# Refining a nanobody against a Pcc1-like KEOPS subunit

The target is a Pcc1-like subunit of the KEOPS complex from a Candidatus Bathyarchaeota archaeon. Its binding site combines an acidic helical surface with neighboring strands, and the binder is a 123-residue nanobody. All structures and outcomes here are computational predictions, not laboratory measurements.

Target sequence: MERVDPSGPVYAEITIDLPGDLADVMEGSLAPEVERPTSERSQVEVVAGEGKLVIRIKASDVAALRAAVNSYLRWVGAILDVVGSIE

Starting nanobody: QVQLQESGGGLVQAGDSLRLSCAASGRTSSIKIMGWFRQAPGKEREFVAASGYDTHYADSVKGRFTISRNNAKNTVYLQMNSLKPEDTAVYYCVARDSYTSSYSAPWFSSAYWGQGTQVTVSS

The predicted pose of the binder on its target:
Amino acid sequence: MERVDPSGPVYAEITIDLPGDLADVMEGSLAPEVERPTSERSQVEVVAGEGKLVIRIKASDVAALRAAVNSYLRWVGAILDVVGSIE
Amino acid sequence: QVQLQESGGGLVQAGDSLRLSCAASGRTSSIKIMGWFRQAPGKEREFVAASGYDTHYADSVKGRFTISRNNAKNTVYLQMNSLKPEDTAVYYCVARDSYTSSYSAPWFSSAYWGQGTQVTVSS
């Protein structure tokens, strides 16, 4: 990990390859969480296209970034579990 | 590409109502959020309202302005009631092809902007 200024913003981009229309489904399922920010310490953007889901995060510091990354990956995992259980 | 065209601006008196419209054309199927910003003379552009998964309003317009959207026509509306001289500004339509928590302060923005429509509220 590069050293970062704890007082400056830090960024992450998560790209997940998802088959078929699953990227679009995931984007729609995440929209409520994205549009209802529970922390002013991070900002998030979610977009789907070309079989990819892209989650972009700007956070005030590394701790906030880690929390946001963990939250979104946990939500992605939970949605994928639901989709898999419907089969 | 997306093109946005605002309409409905004009000169009104304080206390009056006005309805703005913004029609989107081009690749409109990717649009997730539509909304309005405004810029008064000598001030920075500021957020007014957005319609995405939910609706969002700046505190200064809550209770007076209502955003609505007709997806079949790719059009967003801003109903502005109880207008005040401080609402005087150029109102810009904005569209985004992504969901975002920063609808009021865009920093990732692949946003499309209209040319603006003038709203003038006289006392």
């Amino acid at each position: 990990m590069e050293r970062v200024d704890p007082s400056g913003p830090v960024y992450a981009e998560i790209t997940i390859d998802l088959p078929g229309d699953l990227a679009d489904v995931m984007e729609g399922s995440l929209a409520p969480e994205v549009e209802r920010p529970t922390s002013e310490r991070s900002q998030v953007e979610v977009v789907a296209g070309e079989g990819k889901l892209v989650i972009r995060i700007k956070a005030s510091d590394v701790a906030a970034l880690r929390a946001a990354v963990n939250s979104y990956l946990r939500w992605v995992g939970a949605i994928l579990d639901v989709v898999g259980s419907i089969e | 590409q997306v093109q946005l065209q605002e309409s409905g601006g004009g000169l009104v008196q304080a206390g009056d109502s006005l309805r703005l419209s913004c029609a989107a054309s081009g690749r409109t199927s990717s649009i997730k959020i539509m909304g309005w910003f405004r810029q008064a003379p000598g001030k920075e552009r500021e957020f007014v309202a957005a319609s995405g998964y939910d609706t969002h309003y700046a505190d200064s317009v809550k209770g007076r302005f209502t955003i609505s959207r007709n997806n079949a026509k790719n059009t967003v509306y801003l109903q502005m009631n109880s207008l005040k001289p401080e609402d005087t500004a150029v109102y810009y339509c904005v569209a985004r092809d992504s969901y975002t928590s920063s609808y009021s302060a865009p920093w990732f923005s692949s946003a499309y902007w209209g040319q603006g429509t003038q709203v003038t509220v006289s006392s």

Numbering is sequential along each chain, and residues belong to the binder unless marked as the target's. Initially, K32 in CDR1 pairs with target E27, CDR2 gathers around target E35, and CDR3 runs along the target strand from Q43 to V47. Each round is compared with the parent sequence, the best design so far.

## Round 1: G52K+S101W

G52K+S101W is predicted to bind far worse. In the parent, G52 in CDR2 grazes target E35, while S101 in CDR3 hydrogen-bonds to the backbone of target V44. The variant has no reliable pose. Added bulk may be responsible, but the substitutions cannot be judged separately here.

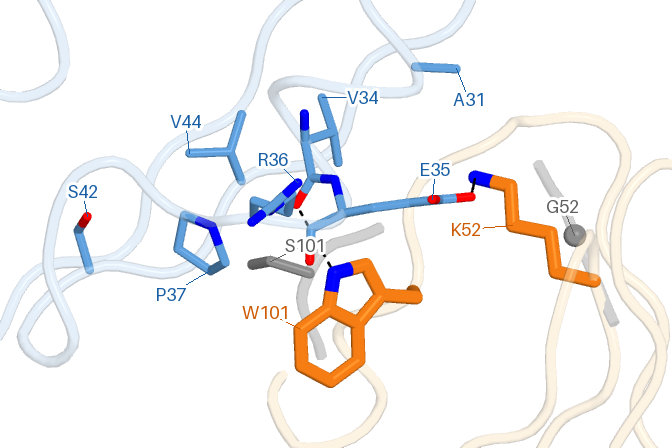
G52K+S101W near target E35 and V44, with old side chains in gray, new ones in orange and target residues in blue. In every panel, a dashed line is a polar contact in that particular model; the description keeps to bonds found in a majority of the models.

## Round 2: S101P

With S101P, predicted affinity worsens. The model cannot place this variant confidently. Proline lacks both serine's hydroxyl and a backbone NH, so it probably cannot reproduce the hydrogen bonding to target V44.

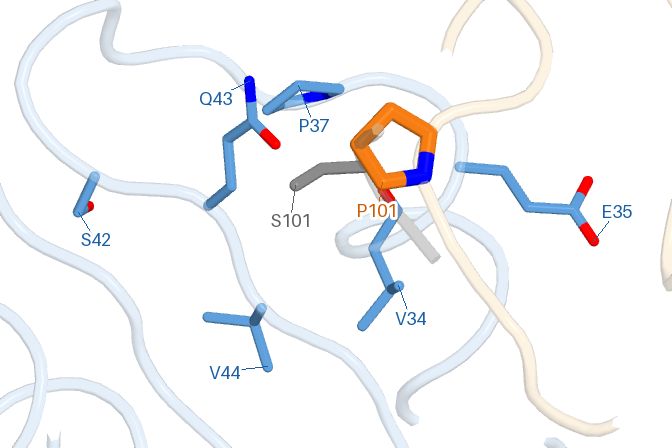
S101P beside target V34, Q43 and V44.

## Round 3: R96K

If the binder takes on R96K, its engagement will likely be greatly enhanced. R96 in CDR3 has no stable target contact, whereas K96 forms a salt bridge with target E45. S101 also gains packing on target V34 and V44, although T100 loses a hydrogen bond. Since both side chains are positive, lysine's shape presumably suits the spot better. R96K enters the parent sequence.

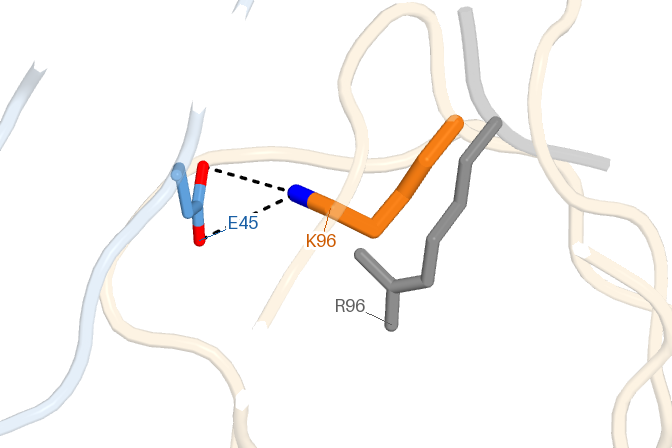
R96K with target E45.

## Round 4: D54N

The predicted effect of D54N on affinity is detrimental. This CDR2 position keeps its backbone hydrogen bond to target E35 and sheds a negative charge close to that glutamate. Removing repulsion would ordinarily help, so the contacts leave this result unexplained.

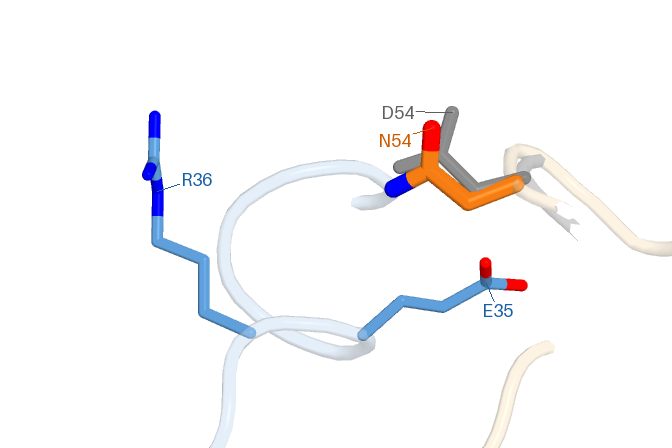
D54N near target E35 and R36.

## Round 5: S98Y

S98Y in CDR3 strongly disfavors binding in the model. Serine only brushes target E45, V46 and V47. Tyrosine packs against target E45 and V47, but the K96 salt bridge and the S101 packing disappear. The ring seems to gain its contacts by displacing more useful ones.

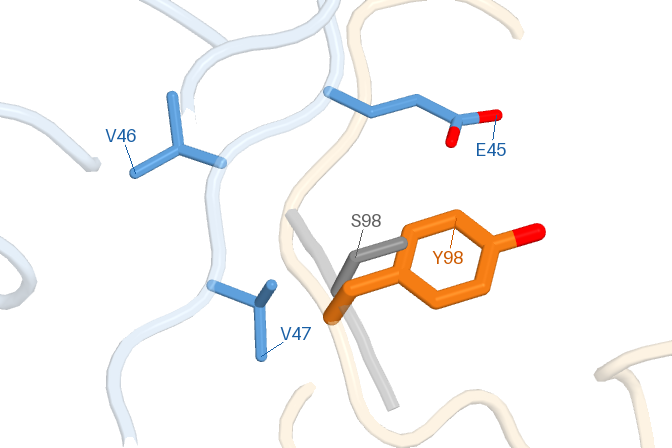
S98Y beside target E45, V46 and V47.

## Round 6: T100P

For the T100P variant, computed affinity declines sharply. Threonine rests against target E45, while proline makes only glancing contacts there and nearby. Its rigid ring may also distort the stretch of CDR3 that pairs with the target strand.

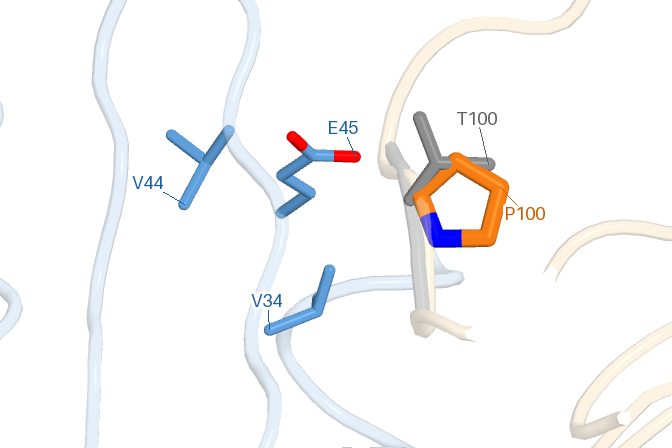
T100P near target V34, V44 and E45.

## Round 7: F108D

For F108D, the prediction is far worse binding. F108 in CDR3 lies across target Q43, E45, R56, I57 and K58. Aspartate holds no lasting contact, and S109 loses its hydrogen bond to target E45. Despite the basic residues here, this patch appears to suit a broad nonpolar ring better than a small negative group.

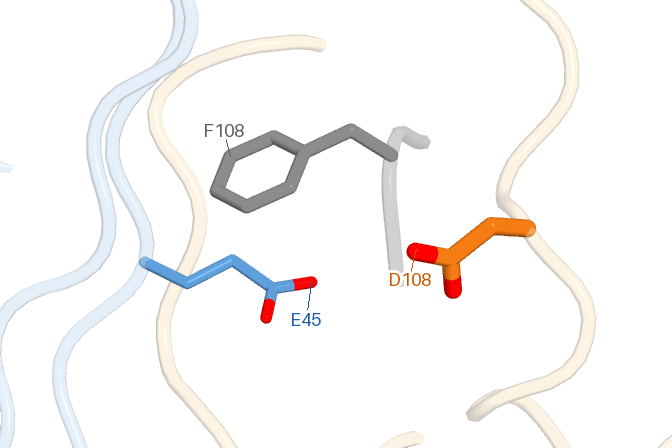
F108D near target E45, with the old binder laid onto the new pose.

## Round 8: K32V

With K32V, predicted affinity worsens greatly. Valine has neither the reach nor the charge to replace lysine's salt bridge with target E27, and no dependable pose emerges. That pairing probably helps anchor CDR1 to the helix.

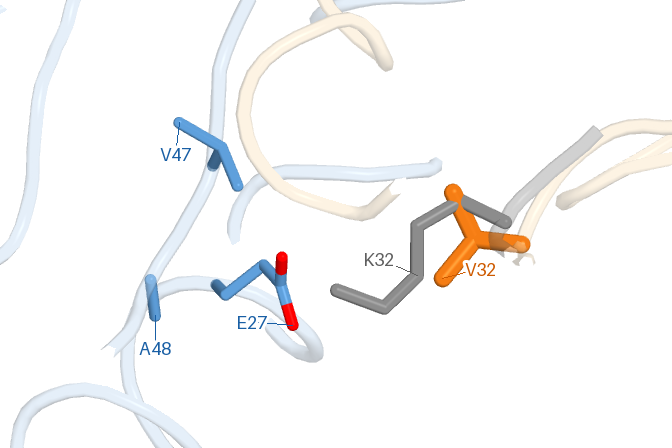
K32V near target E27 and V47, with the variant laid onto the earlier design's pose.

## Round 9: S98K

If the binder adopts S98K, its engagement will likely be impaired. Lysine turns serine's light touch into packing on target E45 and V47, but brings a positive charge near target R56. Repulsion may contribute, though the tyrosine result suggests that size is also a problem.

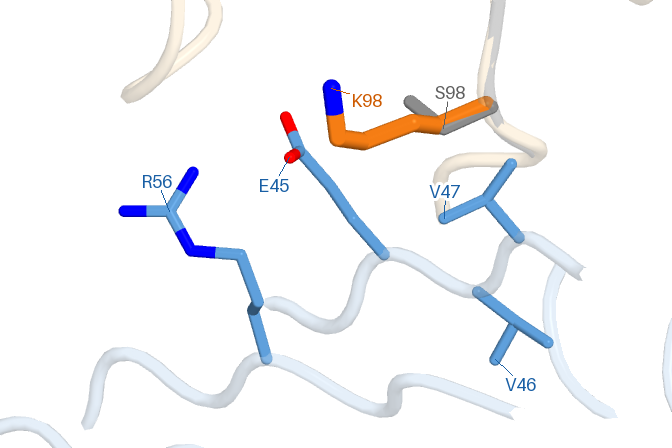
S98K among target E45, V47 and R56.

## Round 10: K32R+D97P

The expected effect of K32R+D97P on affinity is beneficial. R32 retains the salt bridge with target E27, adds packing on target E27 and V47, and hydrogen-bonds to the backbone of target A48. Position 97 in CDR3 just skims target V47 before and after. Arginine's larger charged group may help, as may a loop stiffened by proline, but neither is tested alone. Both enter the parent sequence.

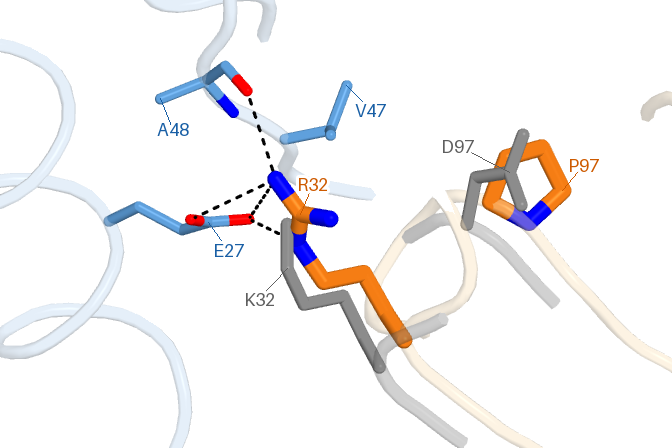
K32R+D97P near target E27, V47 and A48.

## Round 11: S98G

S98G favors binding in the model. In this parent, S98 hydrogen-bonds to target E45 and packs on target V47, and glycine gives up both for faint contacts. Its neighbors gain, however: Y99 packs on target V34 and V46, and R32 trades its bond to target A48 for a salt bridge with target D24. Removing the side chain plausibly lets the loops settle closer. S98G is carried forward.

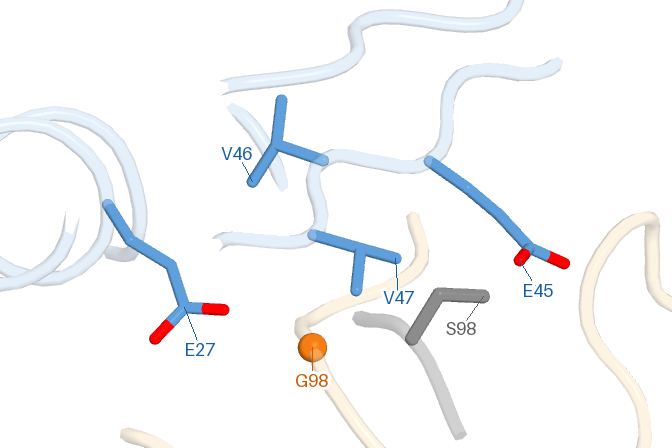
S98G beside target E27, E45, V46 and V47.

## Round 12: S101W

For the S101W variant, computed affinity falls steeply. Tryptophan keeps the backbone pairing with target V44 and packs on target Q43 and V44, but loses serine's side-chain hydrogen bond and its contact with target V34. H56, Y99 and S102 lose packing too, which a new bond from Y103 to target E35 apparently cannot offset. The space seems suited to a small polar residue.

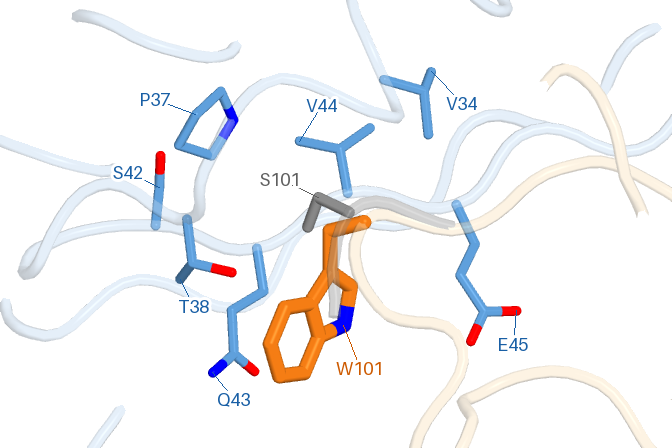
S101W among target V34, Q43 and V44.

## Round 13: Y99D+P106T

Y99D+P106T is predicted to bind far worse. Y99 spans helix and strand, packing on target E27, A31, V34 and V46 and pairing with the backbone of target V46. The P106 backbone hydrogen-bonds to target Q43. The variant cannot be placed with confidence. An aspartate near target E27 is a plausible culprit, but P106T may share the blame.

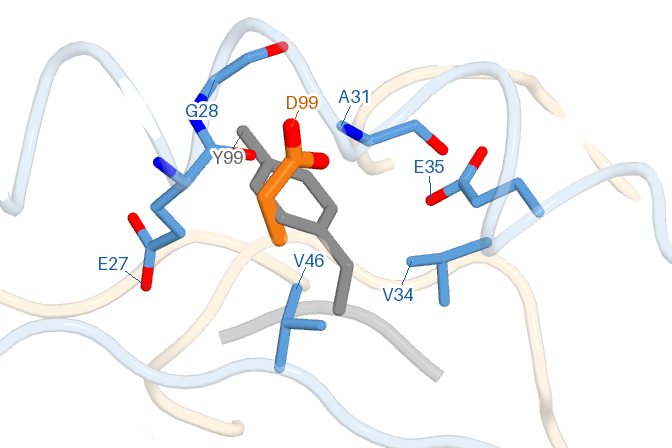
Y99D near target E27, A31, V34 and V46, with the variant laid onto the earlier design's pose.

## Round 14: Y53G

With Y53G, predicted affinity is roughly maintained. CDR2 loses the ring's packing on target A31, P32 and E35 but keeps the backbone hydrogen bond to target E35, while F108 exchanges contact with target Y11 for target V44. The ring therefore seems dispensable. With no clear gain, the parent keeps Y53.

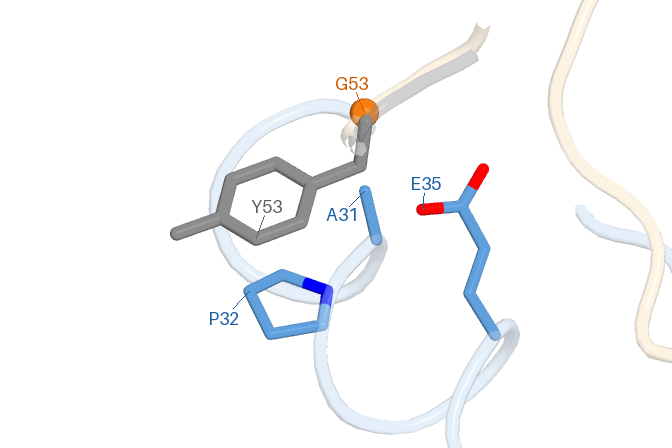
Y53G beside target A31, P32 and E35.

## Round 15: G52L

If the binder takes on G52L, its engagement will likely be severely impaired. Leucine packs on target E35, which glycine scarcely reaches. However, H56 loses its hydrogen bond and packing to that glutamate, and P106 loses its bond to target Q43. A side chain here probably crowds out H56, a reading compatible with the earlier G52K variant.

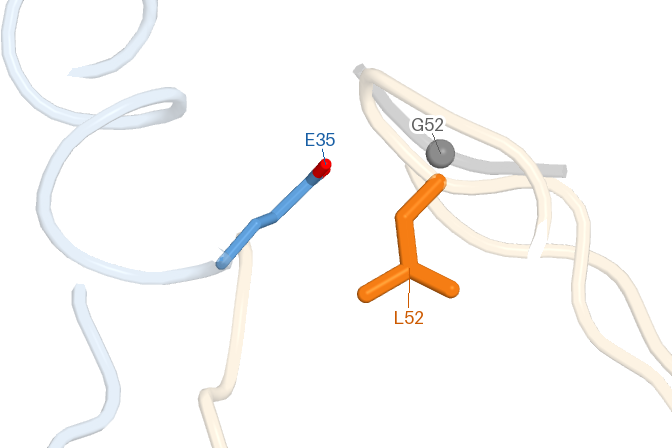
G52L next to target E35.

## Round 16: G98N+W107N

The modelled effect of G98N+W107N on affinity is strongly detrimental. In the parent, G98 sits lightly against the target and W107 packs on target E45. The variant yields no trustworthy pose. Refilling position 98 and removing the tryptophan ring could each do harm, and their effects cannot be separated.

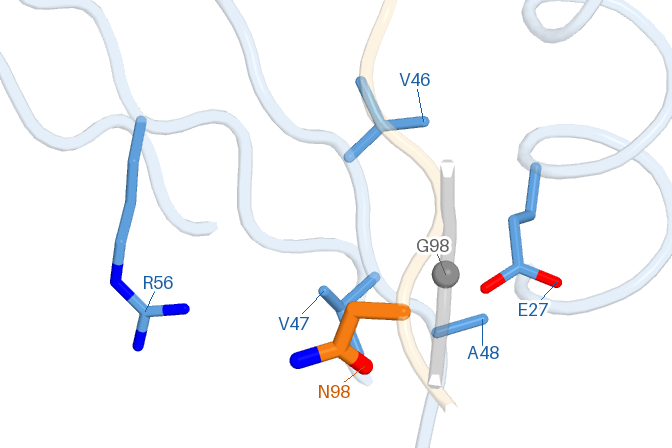
G98N near target E27, V46 and V47, with the variant laid onto the earlier design's pose.

## Round 17: S101M+P106L

S101M+P106L strongly disfavors binding in the model. Both parent residues hydrogen-bond to the target strand, S101 to target V44 and P106 to target Q43, and the variant's placement is uncertain. Methionine lacks serine's hydroxyl and leucine may loosen the loop, so either could be responsible.

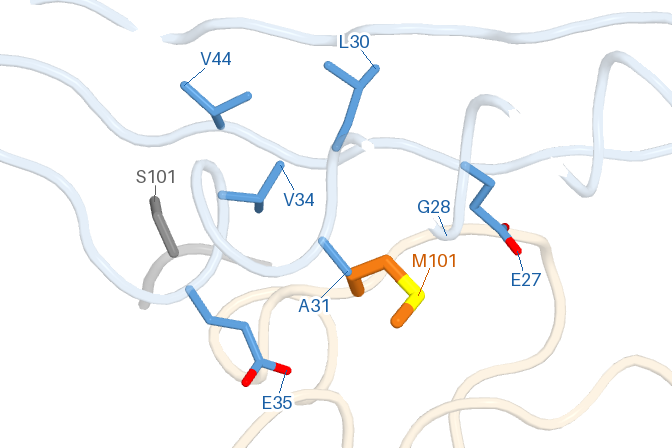
S101M near target V34 and V44, with the variant laid onto the earlier design's pose.

## Round 18: Y53D+S101T

For the Y53D+S101T variant, computed affinity declines sharply. D53 retains tyrosine's contacts but sets a negative charge beside target E35. T101 preserves serine's hydrogen bonds and adds packing on target V44, yet Y99, P106 and F108 lose contacts. Repulsion, crowding by threonine's extra methyl group, or both may explain the drop.

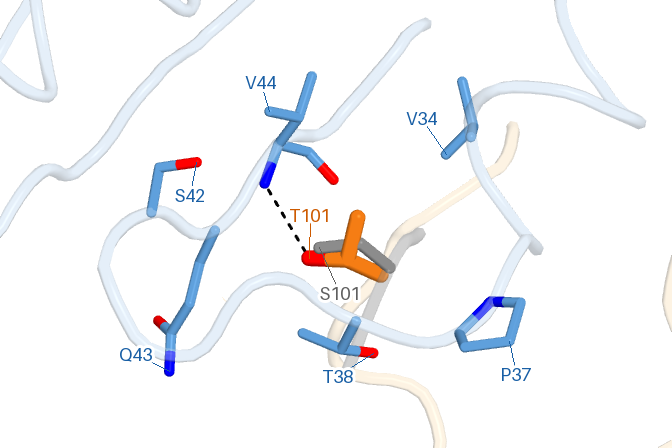
S101T among target V34, Q43 and V44.

## The resulting design

The best design comes from round 11 and carries K32R+R96K+D97P+S98G. It is predicted to bind far better than the starting nanobody, with a confidently modelled interface.

Final sequence: QVQLQESGGGLVQAGDSLRLSCAASGRTSSIRIMGWFRQAPGKEREFVAASGYDTHYADSVKGRFTISRNNAKNTVYLQMNSLKPEDTAVYYCVAKPGYTSSYSAPWFSSAYWGQGTQVTVSS

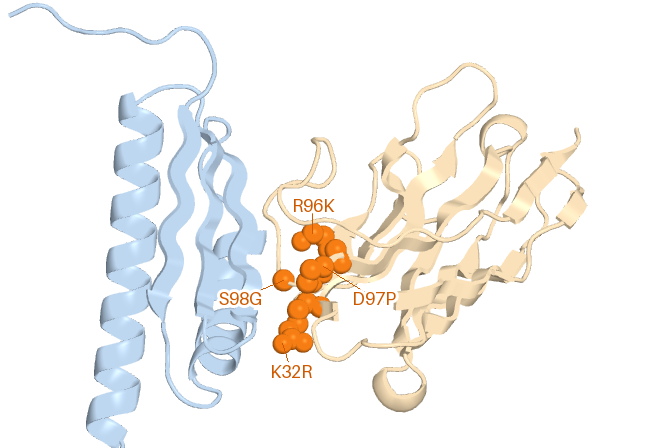
The final complex, with the target in pale blue, the binder in pale orange and side chains that differ from the start as orange spheres.

## What this target wants from a binder

The predictions favor positive side chains that can reach the target's acidic residues: arginine at 32 for target D24 and E27, and lysine at 96 for target E45. Charge alone seems insufficient, since arginine at 96 makes no stable contact and lysine at 98 is unfavorable.

They also favor a CDR3 that pairs backbone to backbone with target V44 and V46, with threonine at 100 and a small, hydrogen-bonding serine at 101. Aromatic rings supply the broad packing, Y99 between helix and strand and F108 across the strands. The evidence is firmer for F108, because Y99 changes only alongside another substitution.

Glycine is preferred at 52 and 98, apparently leaving room for neighbors to engage. Around target E35, the modelled designs favor keeping D54 and the H56 hydrogen bond, while the Y53 ring is optional.

The predictions argue against bulk at 52, 98 or 101, proline at 100 or 101, a short uncharged residue at 32, and aspartate at 108. On this surface, a new contact is a poor trade when it displaces those around it.